# Substitutions in a minibinder against a YadA-like protein

The target was a YadA-like family protein from Burkholderiaceae, or possibly one domain of it.

Target sequence: MKTAPGNPQVSPGSNSVALGVNSVDDGRPNVVSVGSPTSQRQVINVAPGTEGTDAVNLDQLNGLSTSVSKSLSNQQGQINSLNAQLNQTQQALQQTDTMARQGVAAATALTMVPQVEPGKRISVGFGVGRFAGQSGMAFGASAHITSSSVIKLGIGMSGSNKTYGAGYGLNW

Starting minibinder, 84 residues: NEEAIEDLEEHQEDGNAFFERLLEILEEESEEDDDDDEDFISTVKRAAKIENKLVDKLMEELEELDIEDDIDIVFSYFELLDKV

Computed backbone of the complex, before any changes:
Amino acid sequence: MKTAPGNPQVSPGSNSVALGVNSVDDGRPNVVSVGSPTSQRQVINVAPGTEGTDAVNLDQLNGLSTSVSKSLSNQQGQINSLNAQLNQTQQALQQTDTMARQGVAAATALTMVPQVEPGKRISVGFGVGRFAGQSGMAFGASAHITSSSVIKLGIGMSGSNKTYGAGYGLNW
Amino acid sequence: NEEAIEDLEEHQEDGNAFFERLLEILEEESEEDDDDDEDFISTVKRAAKIENKLVDKLMEELEELDIEDDIDIVFSYFELLDKV
């Protein structure tokens, strides 16, 4: 039900301001009202706020919203890049771990290849090794150059990795 | 180079017996389903088979090429091994 237009009204002693026809302070002290609960007004021609107690205008809010959205988009991009790098690093770590374990297994196997005995000319043989769930094998040959010297050659293997060894020794 | 060939054959047989005994022990202990143990047993079997093939091929080359020098025999074995 419409009533006749009325002057702006504020509560007595409220320290408030009501602007425009039918504006009320709605019982709030220390406010500036530009309307009523059922008849609200826009405030136009608001300059951008510059002090901490200034009103802000819609352009300032939209600017902030755009800046936040851009920052969030950049952060999502950075998160995606970090996740890709983490996955790549984890794969490289697993490959390095496997290669290291295989290398130790192959090297262990090499140490178990028997050397030619005194009084014999040549030896061929193999060894096996295991380290941290990886198995290795090695093959080698050794011979005396002189009655007091020996040479040997060998290859250790684990997975697709090979390691090569050579040795020379003198005995007196 | 019949002496080197005979020597290789004798030692090959002794080595085979050792690894056959080892495999019997390892297979007996690996009755439980353990992938790590089965991988090691497989590696021992493969290594023994590879060694037998290397020795056989070495014997063929020593006879075919009349190789008698001990250092040359070592390099011949190594070259065969590098192809494995």

The binder laid its second and third helices across the target's strands. Helix 2 covered target F126, V128, M137 and F139 and reached R130. Helix 3 ran from target R121 past L153 and I155 to K162 and Y164. All structures and outcomes here were computed, not measured. Each variant was built on, and compared with, the current lead, initially the starting design.

## 1. E51N and D82A

Variant E51N/D82A gave a large loss in predicted affinity. Binder E51 had rested against target G125, F126 and F139, while D82 hydrogen-bonded to Y164 and, through backbone, K162. Both side chains became shorter and neutral, but no reliable pose emerged to show which mattered.

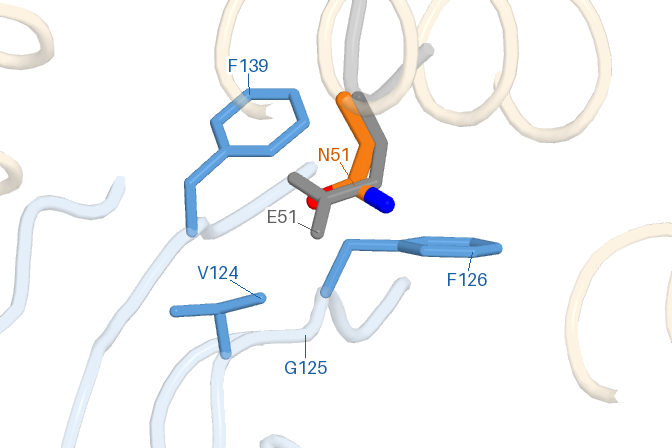
E51N near target V124, G125, F126 and F139, with the old side chain gray, the new one orange and target residues blue. Dashes in these pictures mark polar contacts in a single prediction; a bond that most other predictions lack is treated as absent in the text.

## 2. F40R and L81M

The F40R/L81M variant was predicted to leave the binder far less able to bind. Binder F40 had covered target V128 and R130, and L81 had met F139 and I155. The variant could not be placed confidently, though arginine beside target R130 might suffer charge repulsion.

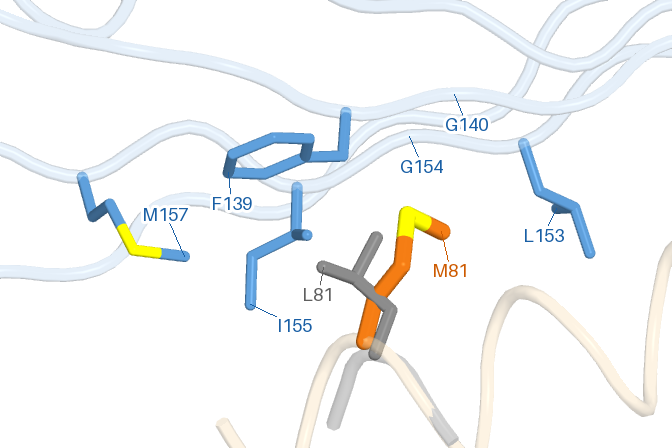
L81M with target F139, G140, L153, G154, I155 and M157.

## 3. D39T and I50W

With D39T and I50W, the binder was expected to bind less strongly. Binder T39 lost aspartate's hydrogen bond to target S135. W50 kept isoleucine's contact with F139 but not M137, and neighboring E51 left F139, suggesting that the bulky ring fitted poorly.

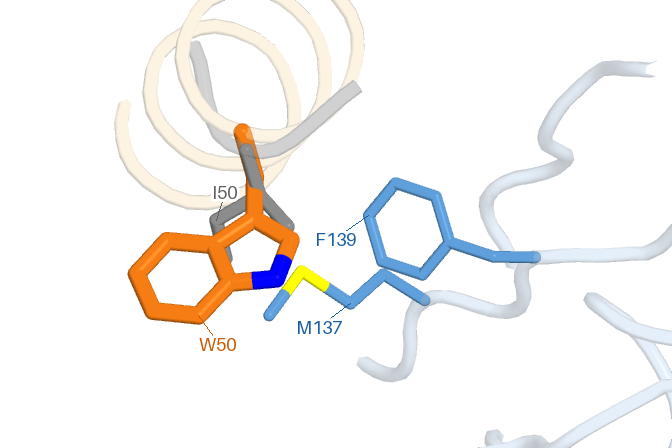
I50W with target M137 and F139.

## 4. F40Y and R46L

Modelling F40Y with R46L suggested much poorer binding, and the pose was uncertain. Binder R46 had only grazed target M137, whereas F40 sat firmly on V128 and R130. Tyrosine's added hydroxyl may have been unwelcome there, though R46L could have contributed.

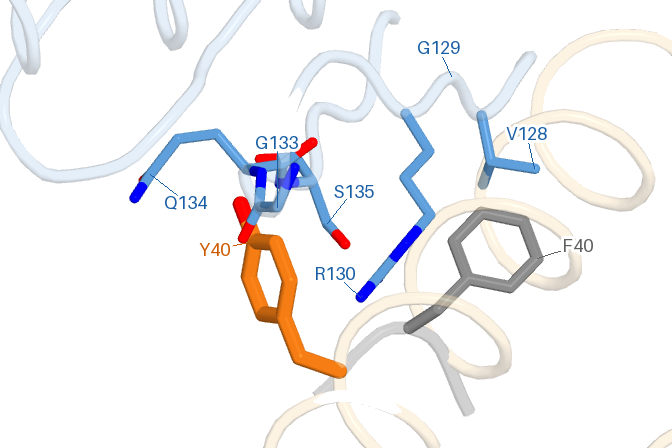
F40Y, overlaid on the earlier design's pose, with target V128, G129, R130 and G133 to S135.

## 5. D36N and D39N

Variant D36N/D39N lowered predicted affinity. Binder D36 had touched target G133 and made a backbone hydrogen bond to R130, while D39 bonded to S135. Removing negative charge near R130 may have weakened attraction, but no dependable pose supported this.

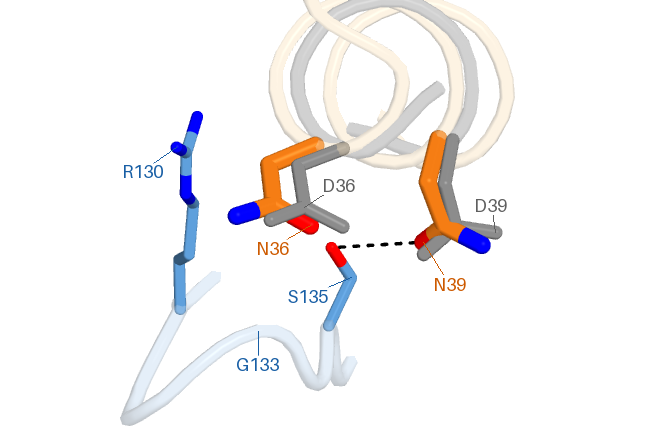
D36N and D39N with target R130, G133 and S135.

## 6. D36N and F40D

The D36N/F40D variant was judged by the prediction to be much less able to bind, and its placement was unresolved. Although a negative charge remained near target R130, aspartate at binder position 40 could hardly replace a ring covering hydrophobic V128.

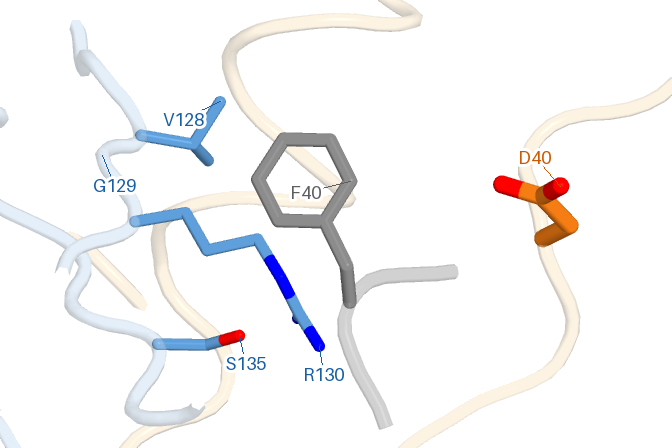
F40D, overlaid on the earlier design's pose, with target V128, G129, R130 and S135.

## 7. F19I and A47V

After F19I and A47V, binding was expected to be far weaker, with no trustworthy pose. Binder F19, in helix 1, had touched target F126, and A47 had nestled among F126, M137 and F139. Valine may have crowded that space, or the lost ring may have mattered.

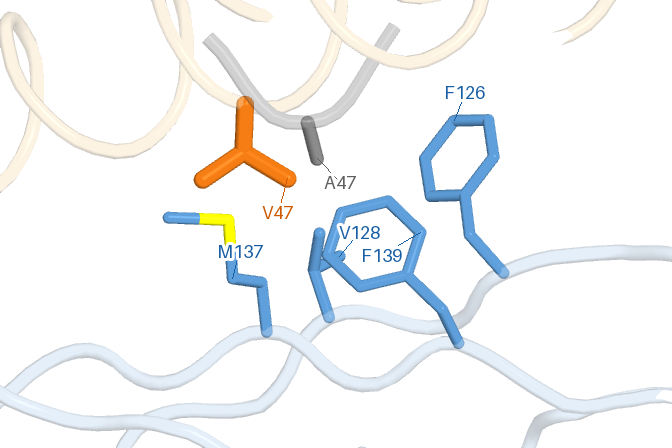
A47V, overlaid on the earlier design's pose, with target F126, V128, M137 and F139.

## 8. E68D and D70P

Modelling E68D with D70P suggested better binding. Proline gave up binder D70's salt bridge to target R121, but loop residue D68 formed one while retaining the backbone hydrogen bond. Proline may also have steadied the start of helix 3. Binder T43 and R46 settled onto target M137, and this variant became the current lead.

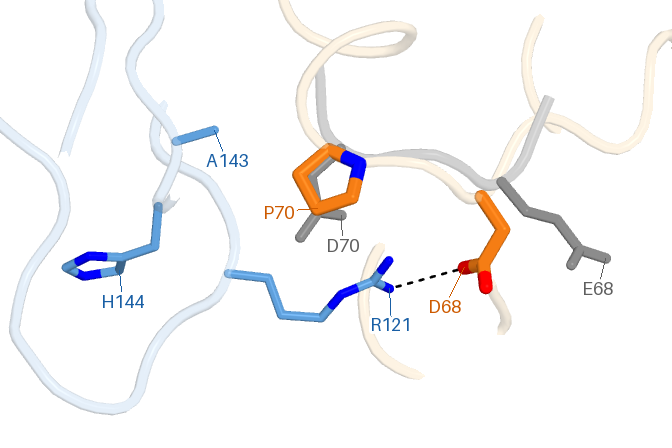
D70P and E68D with target R121, A143 and H144.

## 9. A48V and L81A

Variant A48V/L81A raised predicted affinity. Binder V48 kept alanine's contact with target F126, while A81 largely withdrew from F139 and I155. Binder Y77 gained a hydrogen bond to target G125's backbone as E51 lost one, and D82 gained a salt bridge to K162. Less bulk at 81 perhaps let helix 3 settle. Both substitutions were carried forward.

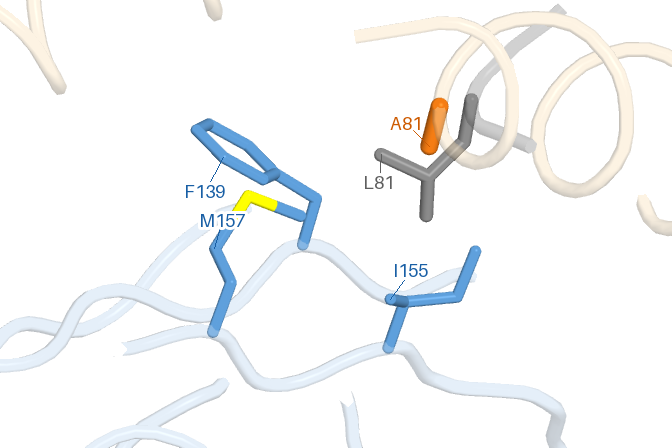
L81A with target F139, I155 and M157.

## 10. A81V and V84N

The A81V/V84N variant was predicted to be less able to bind. Binder V81 restored packing against target F139 and I155, but N84 lost the backbone hydrogen bond to K162, and D82 packed less against Y164. Refilling position 81 did not appear to offset those losses.

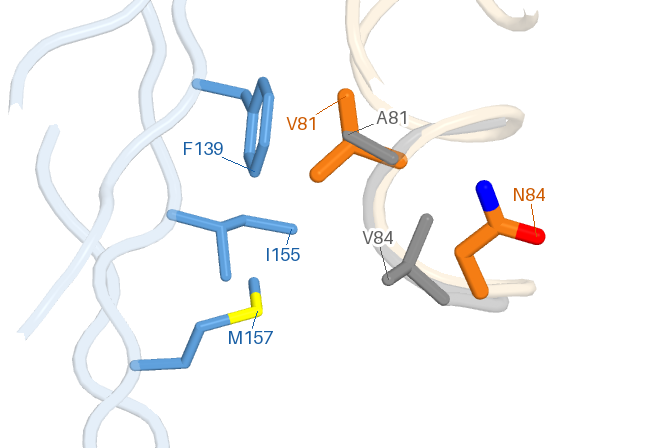
A81V and V84N with target F139, I155 and M157.

## 11. F78Y and A81M

With F78Y and A81M, weaker binding was expected. Binder Y78 retained phenylalanine's contacts with target L153, I155 and Y164, and M81 reached F139, G140 and I155. However, binder Y77 lost its G125 hydrogen bond and F139 contact, and D82 its salt bridge. The extra bulk may have displaced these neighbors.

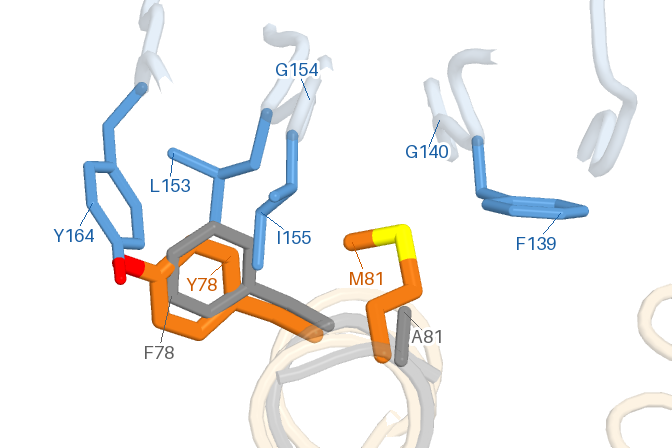
F78Y and A81M with target F139, G140, L153, G154, I155 and Y164.

## 12. F40R and F75Y

Modelling F40R with F75Y suggested far poorer binding. Binder R40 still touched target R130 but abandoned V128 and G129, and R130's salt bridge shifted from binder D37 to D39. Y75 also loosened from target L153. Every replacement of F40 had accompanied a large predicted loss, implicating its nonpolar ring, although none was tested alone.

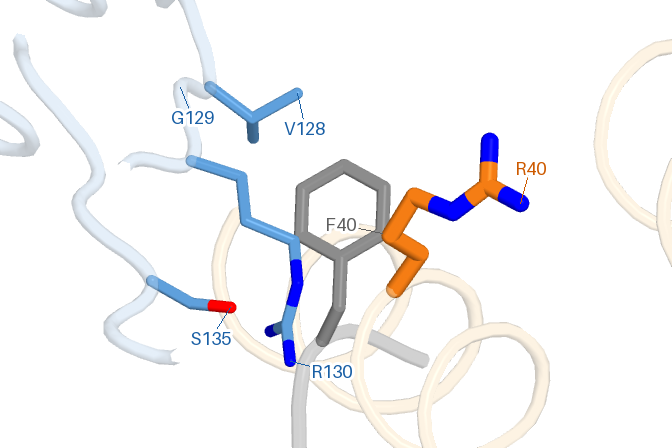
F40R with target V128, G129, R130 and S135.

## 13. H11Y and D82A

Variant H11Y/D82A brought a gain in predicted affinity. Binder H11 had made no stable target contact, and Y11 only brushed V124, G125 and F126. A82 kept the backbone hydrogen bond to target K162 but surrendered aspartate's salt bridge and its I155 and Y164 contacts. Although binder V74 gained contact with target A143, the contacts did not readily explain the gain. This became the current lead.

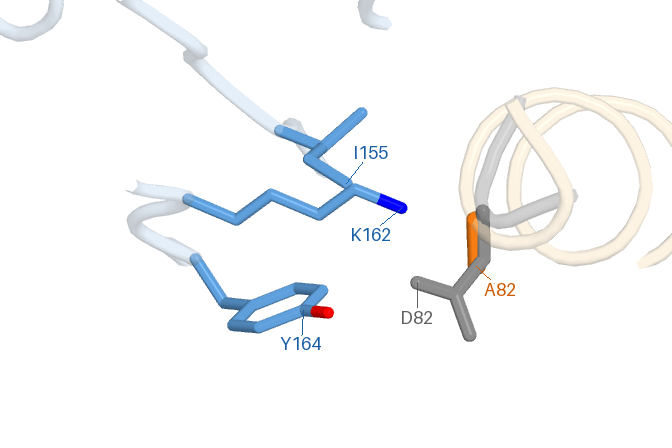
D82A with target I155, K162 and Y164.

## 14. E51N and F75I

The E51N/F75I variant was predicted to leave the binder less able to bind. Binder N51 still met target F126 and F139, but I75 scarcely reached L153, which phenylalanine had covered. Binder Y77's hydrogen bond to target G125 also disappeared.

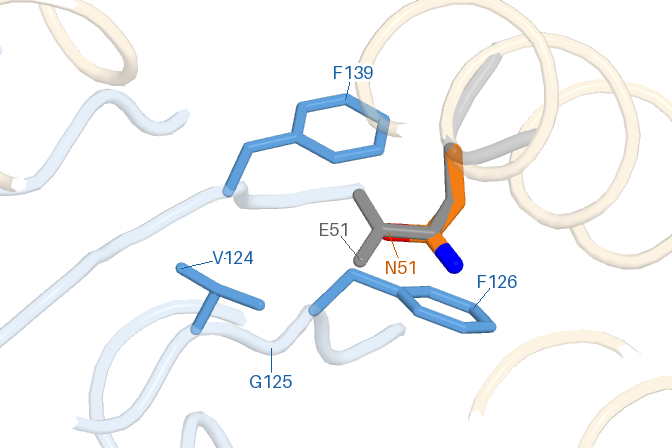
E51N with target V124, G125, F126 and F139.

## 15. E51N and I71V

After E51N and I71V, the binder was expected to bind less strongly. Binder I71 had skimmed target A143 and I145, whereas V71 lay against I151. N51 retained target F126 but lost F139, and binder Y77 again lost its hydrogen bond.

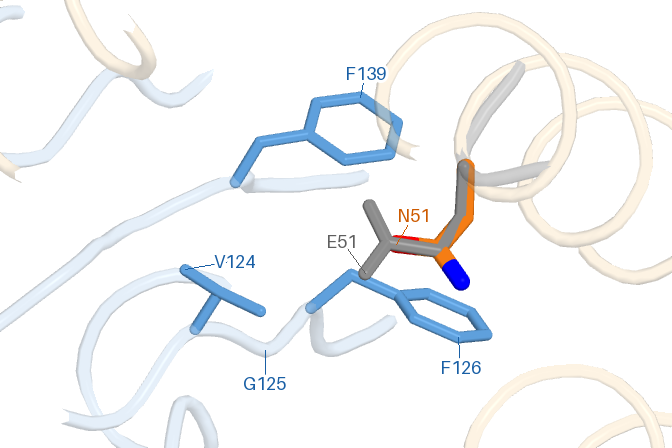
E51N beside target V124, G125, F126 and F139.

## 16. V44T and E51N

Modelling V44T with E51N suggested much poorer binding. Threonine swapped a methyl for a hydroxyl at binder position 44 and nearly lost hydrophobic target V128. N51 kept both target rings, yet Y77's bond vanished again. That recurrence suggested that E51 helped position Y77, though E51N was never isolated.

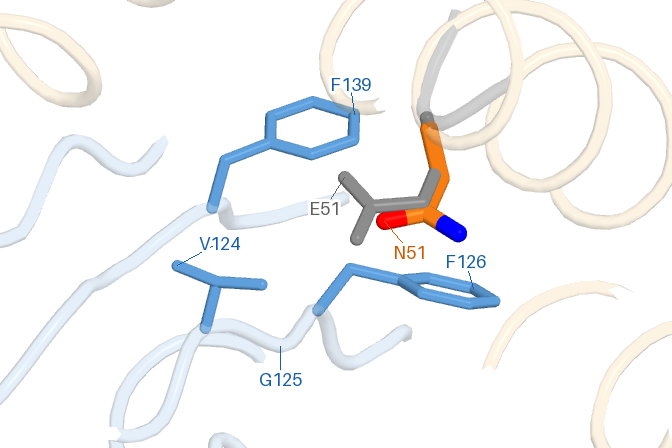
E51N near target V124, G125, F126 and F139.

## 17. D39N and R46Q

Variant D39N/R46Q left predicted affinity about level. Binder N39 lost the hydrogen bond to target S135 and Q46 eased off M137, while T43 gained contact with G136. The lost contacts seemed dispensable here, and the current lead was retained.

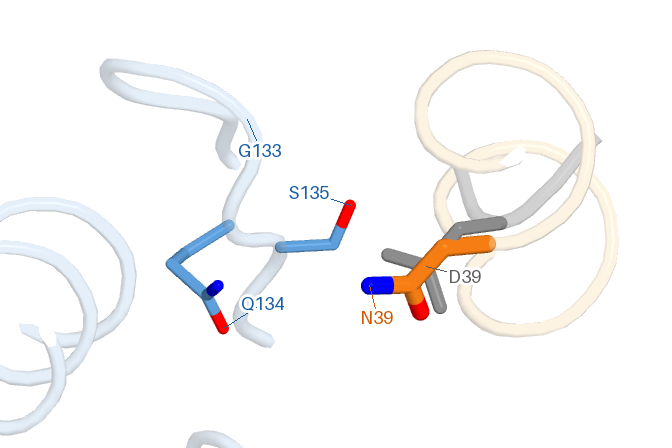
D39N with target G133, Q134 and S135.

## What the predictions favor for this target

The best design was variant 13, carrying H11Y, A48V, E68D, D70P, L81A and D82A. It had a confidently modelled interface and far better predicted binding than the start.

Final sequence: NEEAIEDLEEYQEDGNAFFERLLEILEEESEEDDDDDEDFISTVKRAVKIENKLVDKLMEELEELDIDDPIDIVFSYFELAAKV

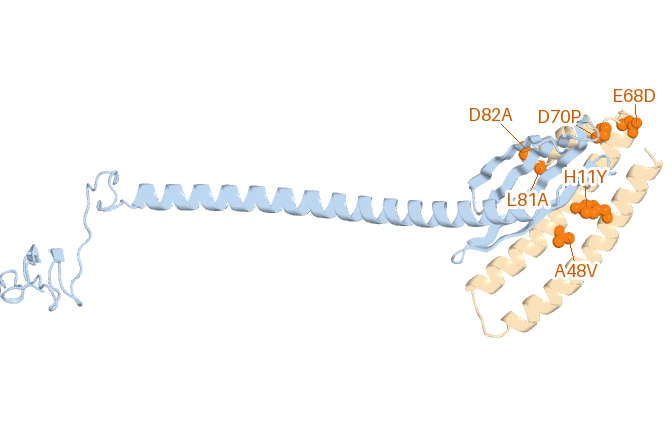
The final complex, with the target pale blue, the binder pale orange and changed side chains as orange spheres.

Because substitutions came in pairs, individual preferences remained inferences. Along binder helix 2, the predictions favored nonpolar cover of the target's strands: F40 and V44 over V128, small A47 and V48 at F126, and I50 over M137 and F139. They also favored keeping glutamate at 51, and acidic residues near the target's arginines, with binder D36 and D37 by R130 and D68 by R121, alongside P70.

Along helix 3, they favored V74 over target I122 and A143, phenylalanines 75 and 78 over L153, Y77 bonding to G125's backbone, and alanines at 81 and 82. The changes to avoid, on these predictions, were polar or charged replacements at binder 40 and 44, asparagine at 51, and extra bulk at 47, 50 or 81.